# Tuning a nanobody against a DUF6566 protein

The target is a DUF6566 domain-containing protein from the bacterial candidate phyla. The site spans strands near its N-terminus, a neighbouring helix and part of the C-terminal tail.

Target sequence: MVQRKIFPAYGGYNVAVASEQMKDGKWAAVATITHSTGTGQRIIDLPIPNQRFETEEEAERSVVKMAMEWIDRNAPSEESGDPAKVA

Starting nanobody: QVQLQESGGGLVQAGGSLRLSCAASERISNFDAVGWFRQAPGREREFLAQIHWDLDFEYYAESVKDRTTISRDNAKNTVYLEMNNLNADDTGIYFCAAHVLVDEETAKFSKYWGQGTQVTVSS

Predicted complex (target, then binder):
């Protein structure tokens, strides 16, 4: 059975995670990054990890970490939305 | 409506440390994540760190991860940022932001910003 969760990142990015318990009881997960832009939506599929974990949470943390690292490298400083102020 | 207020800023000596607080008007356990950001004049707002409640997971921007800690105190309804070994490049306004899930099917989160607290690093 596949479990699905959505985690907020920053800069208008979100991380969608799908995780599944394998027959041996271990967990695997994959992540997809979405970013809404002014003219559309960008979807970034991350590499599917080969690593398996003892718990769902461990698998989820692993792919969320990978996603946050991607965002940090590829979308460093822009924040969409309503920043407090710069005046 | 969610309100956030940063405190703990001010003048800090180079090589010193800061410890900022983000106090919330609602229980912080109601948030999906809380992050810290900073902005120097004339620059874009920079991500520093974020904590995710469901995962019990902290992520730090690569540029500051070796000297930065994000933490929480549910009893005080507060999220903290600690940063050590400060230098002039750390001068700026520091903001916290909270994310709250609005609609799971569309993956929509509301984002709430604090007003900011000024940190100035002197030599």
């Amino acid at each position: 059975m596949v479990q699905r969760k959505i985690f907020p990142a920053y800069g208008g990015y979100n991380v969608a995670v799908a995780s599944e318990q394998m027959k041996d009881g271990k967990w695997a997960a994959v992540a997809t990054i979405t970013h809404s832009t002014g003219t559309g939506q960008r979807i970034i599929d991350l590499p599917i990890p080969n690593q398996r974990f003892e718990t769902e949470e461990e698998a989820e943390r692993s792919v969320v970490k990978m996603a946050m690292e991607w965002i940090d490298r590829n979308a460093p400083s822009e924040e969409s939305g309503d920043p407090a102020k710069v005046a | 409506q969610v309100q956030l207020q940063e405190s703990g800023g001010g003048l800090v000596q180079a090589g010193g440390s800061l410890r900022l607080s983000c106090a919330a008007s609602e229980r912080i356990s109601n948030f999906d994540a809380v992050g810290w950001f900073r902005q120097a004049p004339g620059r874009e707002r920079e991500f520093l760190a974020q904590i995710h409640w469901d995962l019990d997971f902290e992520y730090y921007a690569e540029s500051v991860k070796d000297r930065t800690t994000i933490s929480r105190d549910n009893a005080k309804n507060t999220v903290y940022l600690e940063m050590n070994n400060l230098n002039a490049d750390d001068t700026g306004i520091y903001f916290c932001a909270a994310h709250v899930l609005v609609d799971e099917e569309t993956a929509k989160f509301s984002k709430y910003w604090g007003q900011g607290t000024q940190v100035t690093v002197s030599s």

Nothing here is measured in a lab: structures are predicted, and a computed interface score decides each outcome. Numbering is sequential along each chain, not by an antibody scheme. Substitutions are always in the binder, and each variant is built on, and compared with, the best design so far.

## The strand and helix contacts

A33R+F109P changes Ala33, which only grazes target Pro8, and Phe109, which lies against target Ile6, Phe7, Pro8 and Asn14. The variant ranks far lower. Its placement is too uncertain to read contacts from; losing the aromatic ring is a plausible cause, but the bulky arginine could also contribute.

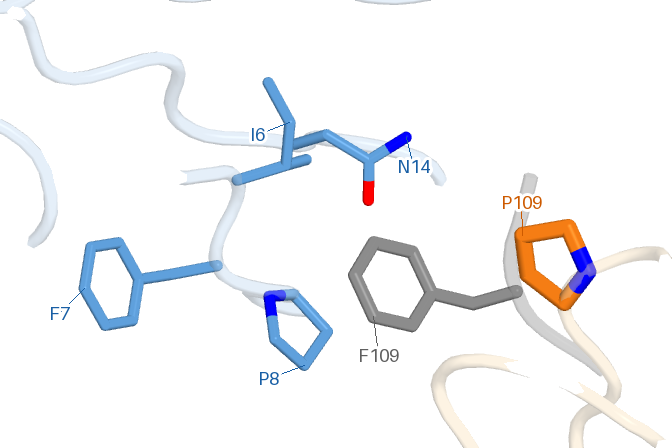
F109P laid onto the earlier pose, with the old side chain gray, the new one orange, and target Ile6, Phe7, Pro8 and Asn14 blue. These views use one predicted model apiece and draw its polar contacts as dashes; the text counts only contacts that most of the models share.

In Y59M+K111N, the original Tyr59 rests on target Met68, Glu69 and Asp72 and hydrogen-bonds to the last, while Lys111 brushes target Gly11. This pair comes out far behind in the prediction, with no reliable binding geometry. Methionine has neither ring nor hydroxyl, which may matter, though the two effects cannot be separated.

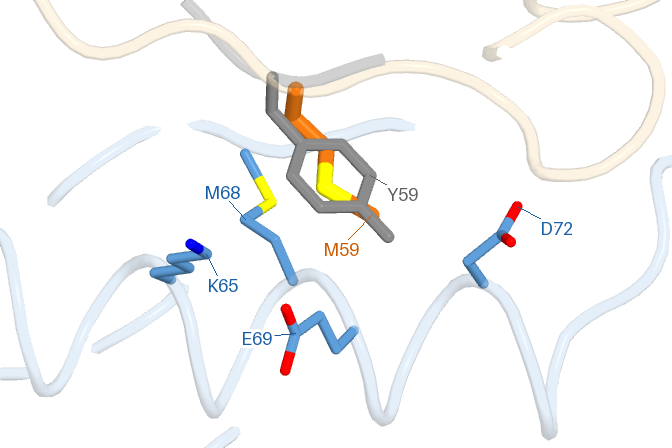
Y59M beside target Lys65, Met68, Glu69 and Asp72.

## CDR2 between strand and helix

L55H replaces a leucine nestled among target Phe7, Glu60, Arg61 and Val64, its backbone hydrogen-bonded to that arginine. The result ranks worse. The binder shifts, His55 meets target Glu57 instead, and Phe57 and Phe109 each lose a contact. A polar ring probably fits poorly against this largely nonpolar patch.

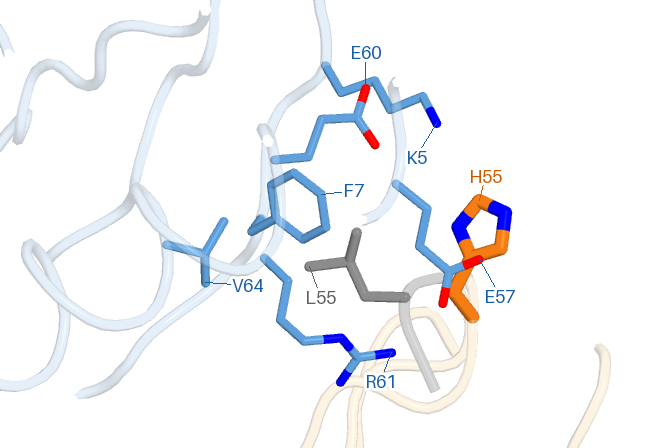
L55H with target Lys5, Phe7, Glu57, Glu60, Arg61 and Val64.

L55F+F57V+Y59S alters the row along the helix, where Phe57 covers target Arg61, Val64 and Lys65 between the footprints of Leu55 and Tyr59. By the score it is far inferior. No dependable pose emerges, perhaps because enlarging one side chain and shrinking two spoils the match in shape.

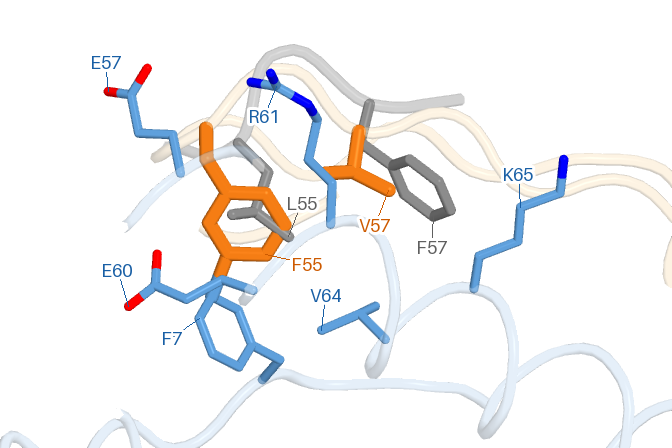
L55F and F57V with target Phe7, Glu57, Glu60, Arg61, Val64 and Lys65.

H52F exchanges a histidine that touches target Pro8 and hydrogen-bonds to its backbone. It comes out ahead in the prediction and is carried forward. Phe52 contacts target Phe7, Val64 and Met68, and covering this hydrophobic cluster likely outweighs the backbone hydrogen bonds lost here and between Gln50 and target Ala9. The binder's Phe37, Arg45 and Lys111 also pick up target Glu78.

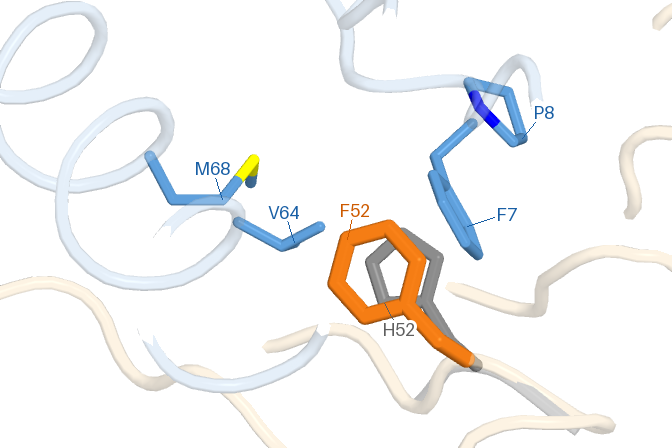
H52F among target Phe7, Pro8, Val64 and Met68.

L55G removes the side chain lying against target Phe7, Glu60, Arg61 and Val64. This variant ranks lower. Gly55 keeps the backbone hydrogen bond to target Arg61, which suggests that leucine's packing matters in its own right.

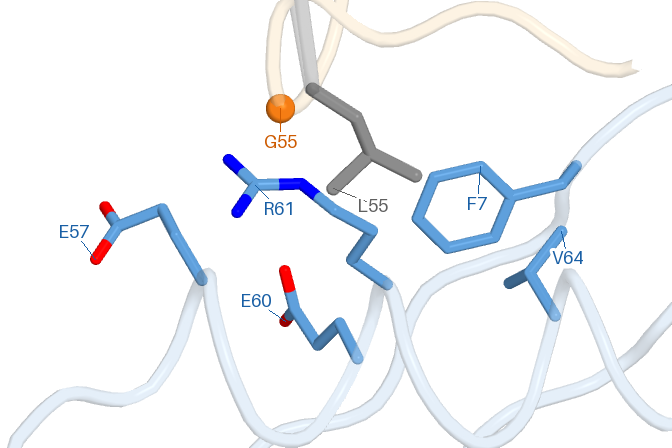
L55G with target Phe7, Glu57, Glu60, Arg61 and Val64.

## CDR3 and the N-terminal strand

D56Q+E104L+F109D changes Asp56 and Glu104, marginal neighbours of target Arg61 and Ile6 respectively, along with Phe109 on the strand. It ranks much worse. Gln56 and Leu104 stay marginal, Asp109 only skims target Pro8 and Asn14, and several contacts with target Glu78 disappear. Putting a charge where the ring covered nonpolar surface is the likeliest cause, though it is not tested alone.

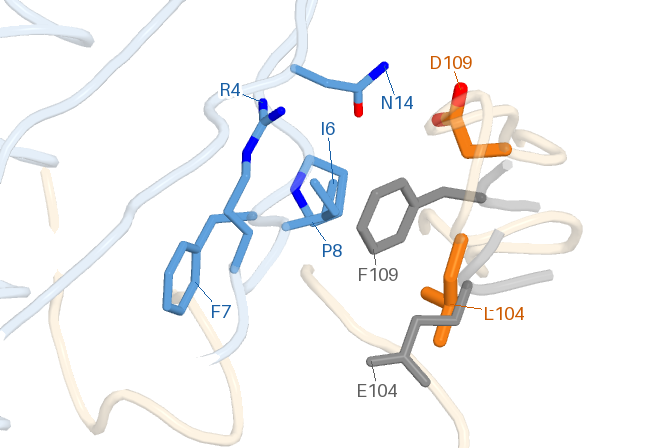
F109D and E104L with target Arg4, Ile6, Phe7, Pro8 and Asn14.

L55D+E104Y+F109I replaces the leucine bridging strand and helix, the glutamate near target Ile6 and the phenylalanine over the strand. The combination falls far behind in the prediction. In a shifted pose, Asp55 forms a salt bridge with target Lys5 but sits near target Glu56 and Glu60. Tyr104 reaches target Arg4, and Ile109 retains only target Ile6. Charge repulsion and reduced packing may both contribute.

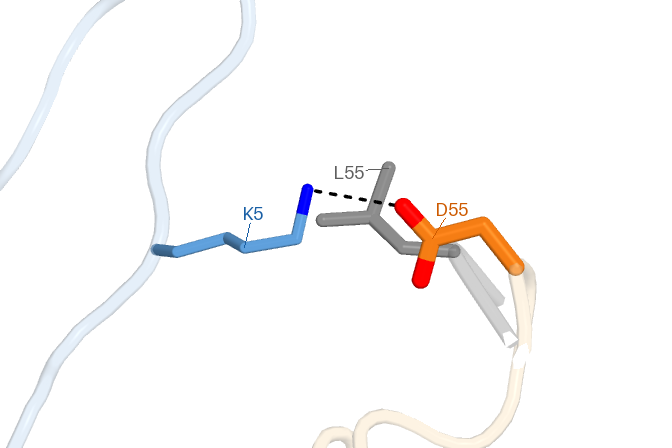
L55D near target Lys5, with the old binder laid onto the new pose.

H99Y+A107E involves His99, which contacts target Pro8 and hydrogen-bonds to the backbone of target Ala9, and Ala107, which touches target Ile6 and bonds through its backbone to target Asn14. The pair is superior by the score, and both are kept. Tyr99 lies over target Pro8 and Ala9, while Glu107 adds a salt bridge to target Arg4. The broader ring, the charge pairing or both could be responsible.

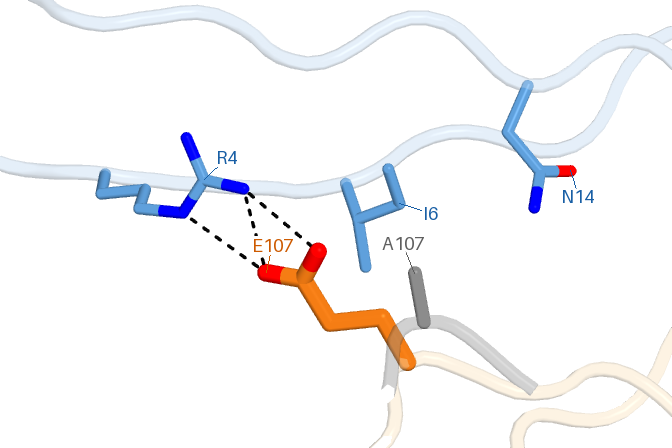
A107E with target Arg4, Ile6 and Asn14.

## The helix face and surrounding loops

D54E+F57L+T106A combines two positions lacking persistent contacts, Asp54 and Thr106, with Phe57 on target Arg61, Val64 and Lys65. It ranks about the same and is not adopted. Glu54 forms a salt bridge with target Lys5, while Leu57 gives up target Lys65. These changes could be offsetting or simply minor.

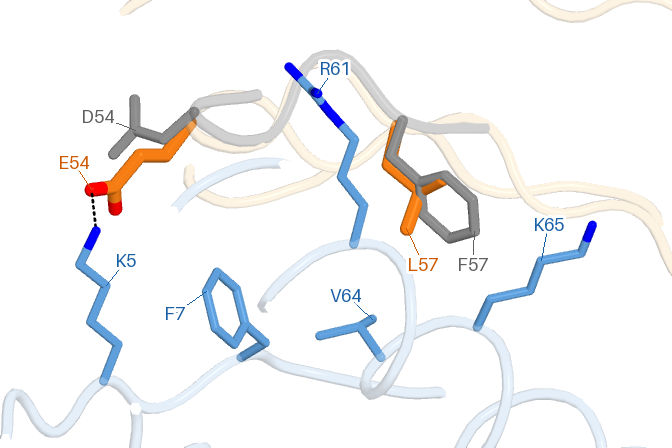
F57L and D54E with target Lys5, Phe7, Arg61, Val64 and Lys65.

F57L alone replaces that same ring on the helix. The prediction puts it about level, so Phe57 stays. Leu57 still covers target Arg61 and Val64, and the framework gains contacts with target Gly81 and Pro83. A sizeable hydrophobic side chain seems sufficient here, aromatic or not.

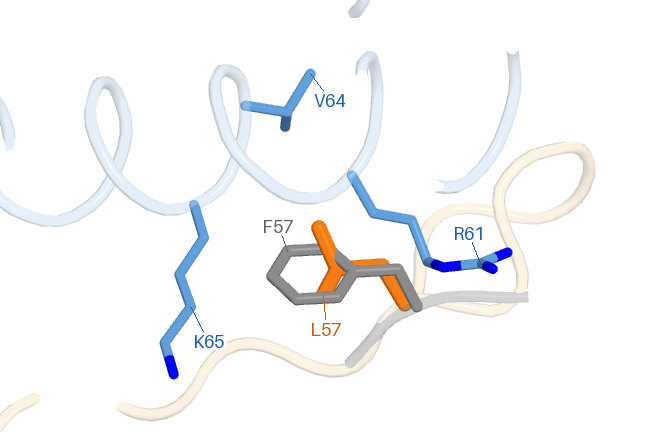
F57L against target Arg61, Val64 and Lys65.

D32Y changes a CDR1 aspartate that leans on target Pro8. It is inferior by the score. Tyr32 still touches that proline, but neighbouring Ala33 no longer does, so the larger ring may be crowding the loop.

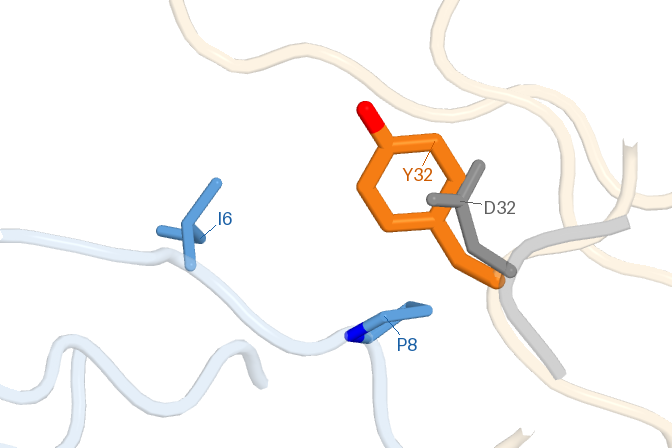
D32Y beside target Ile6 and Pro8.

F57E+Y59M swaps the two aromatics that line the helix from target Arg61 to Asp72. The variant ranks far lower. The binder moves, with Glu57 pairing with target Arg61 and Met59 settling on target Val64 and Lys65. The salt bridge apparently cannot make up for the lost ring packing and the hydrogen bond to target Asp72.

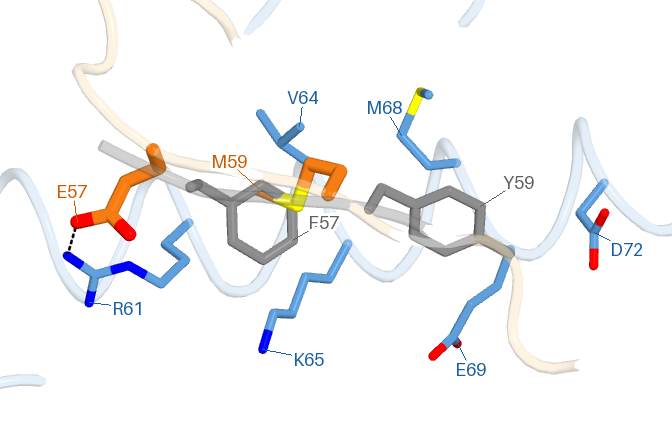
Y59M and F57E with target Arg61, Val64, Lys65, Met68, Glu69 and Asp72.

L55V+Y59D+F109S changes the residues sitting on target Val64, Met68 and Ile6, respectively. It comes out far behind, and the prediction cannot place the binder with confidence. Stripping nonpolar surface from the helix and strand contacts together is a likely reason, and Asp59 might also repel target Glu69 and Asp72.

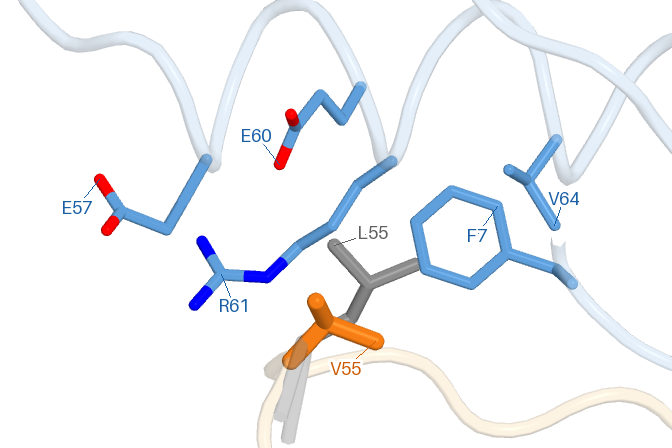
L55V laid onto the earlier pose, with target Phe7, Glu57, Glu60, Arg61 and Val64.

D54E by itself lengthens an aspartate with no lasting target contact. The ranking is essentially unchanged, and Asp54 remains. Glu54 again makes the salt bridge to target Lys5, whose benefit may be cancelled by the cost of ordering and desolvating two flexible side chains.

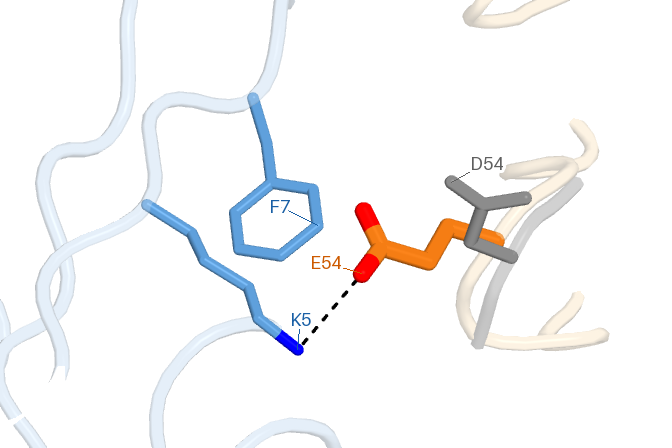
D54E with target Lys5 and Phe7.

## Across CDR2 and CDR3

W53I+T106A+S110K changes three residues, none in consistent contact with the target. This variant ranks higher, and all three are carried forward. The new side chains make no stable contacts either, so the interface does not explain the gain.

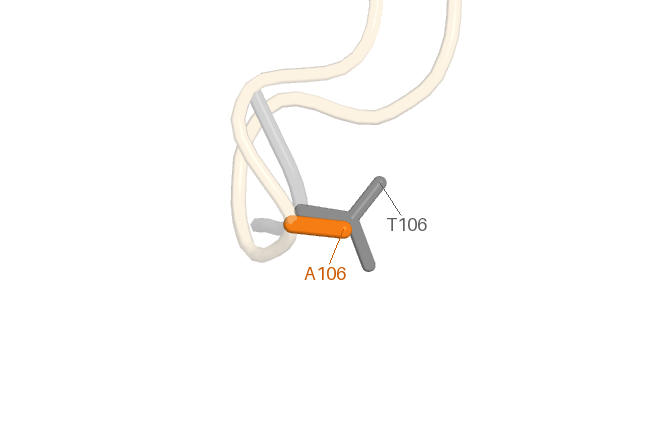
T106A, with no target residue close enough to draw.

F57S+Y59V+F109N replaces Phe57 and Tyr59 on the helix and Phe109 on the strand. By the score it is greatly inferior. In the altered pose, Ser57 keeps only target Arg61 and Val59 only target Met68, while Asn109 touches target Pro8 and hydrogen-bonds to target Asn14. Despite new contacts elsewhere, these smaller side chains probably leave too much of the site uncovered.

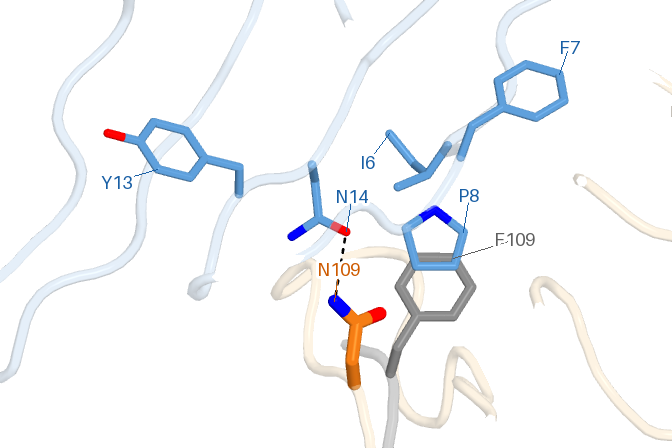
F109N with target Ile6, Phe7, Pro8, Tyr13 and Asn14.

L55N puts a similarly sized amide in place of the leucine against target Phe7, Glu60, Arg61 and Val64. It ranks far worse. Asn55 retains just the backbone hydrogen bond to target Arg61, and Tyr59 loses its bond to target Asp72. Together with the histidine and glycine variants, this points to a need for nonpolar bulk.

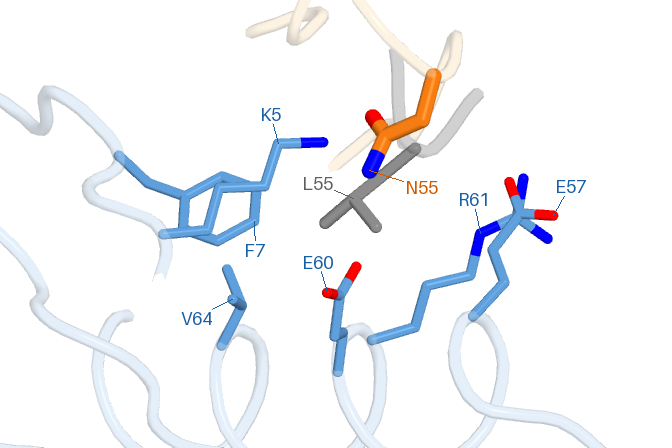
L55N with target Lys5, Phe7, Glu57, Glu60, Arg61 and Val64.

## The whole interface

The overall best design carries H52F+W53I+H99Y+T106A+A107E+S110K. It ranks far higher than the start, and its interface is predicted with confidence.

Final sequence: QVQLQESGGGLVQAGGSLRLSCAASERISNFDAVGWFRQAPGREREFLAQIFIDLDFEYYAESVKDRTTISRDNAKNTVYLEMNNLNADDTGIYFCAAYVLVDEEAEKFKKYWGQGTQVTVSS

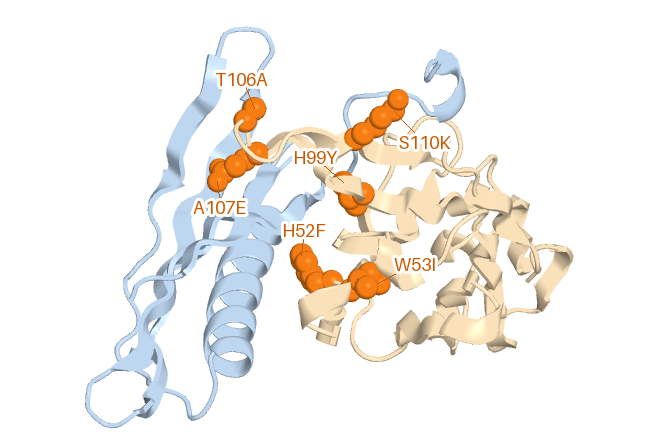
The final complex, with the target pale blue, the binder pale orange and side chains that differ from the start as orange spheres.

The predictions favor a binder that covers the nonpolar surface between strand and helix, with Phe52 and Leu55 both against target Phe7 and Val64. Along the helix, they favor phenylalanine or leucine at binder position 57, and Tyr59 reaching target Asp72. On the strand, they favor Phe109 and, as a pair, Tyr99 over target Pro8 and Glu107 opposite target Arg4. The case for Tyr59 and Phe109 is consistent but rests on combined substitutions. Framework residues complete the modelled interface, with Phe37 and Phe47 on target Tyr10, and Arg45 and Trp113 on the tail.

By the same predictions, avoid polar residues or glycine at binder position 55, a bulky tyrosine at 32, and trading away hydrophobic packing for a salt bridge.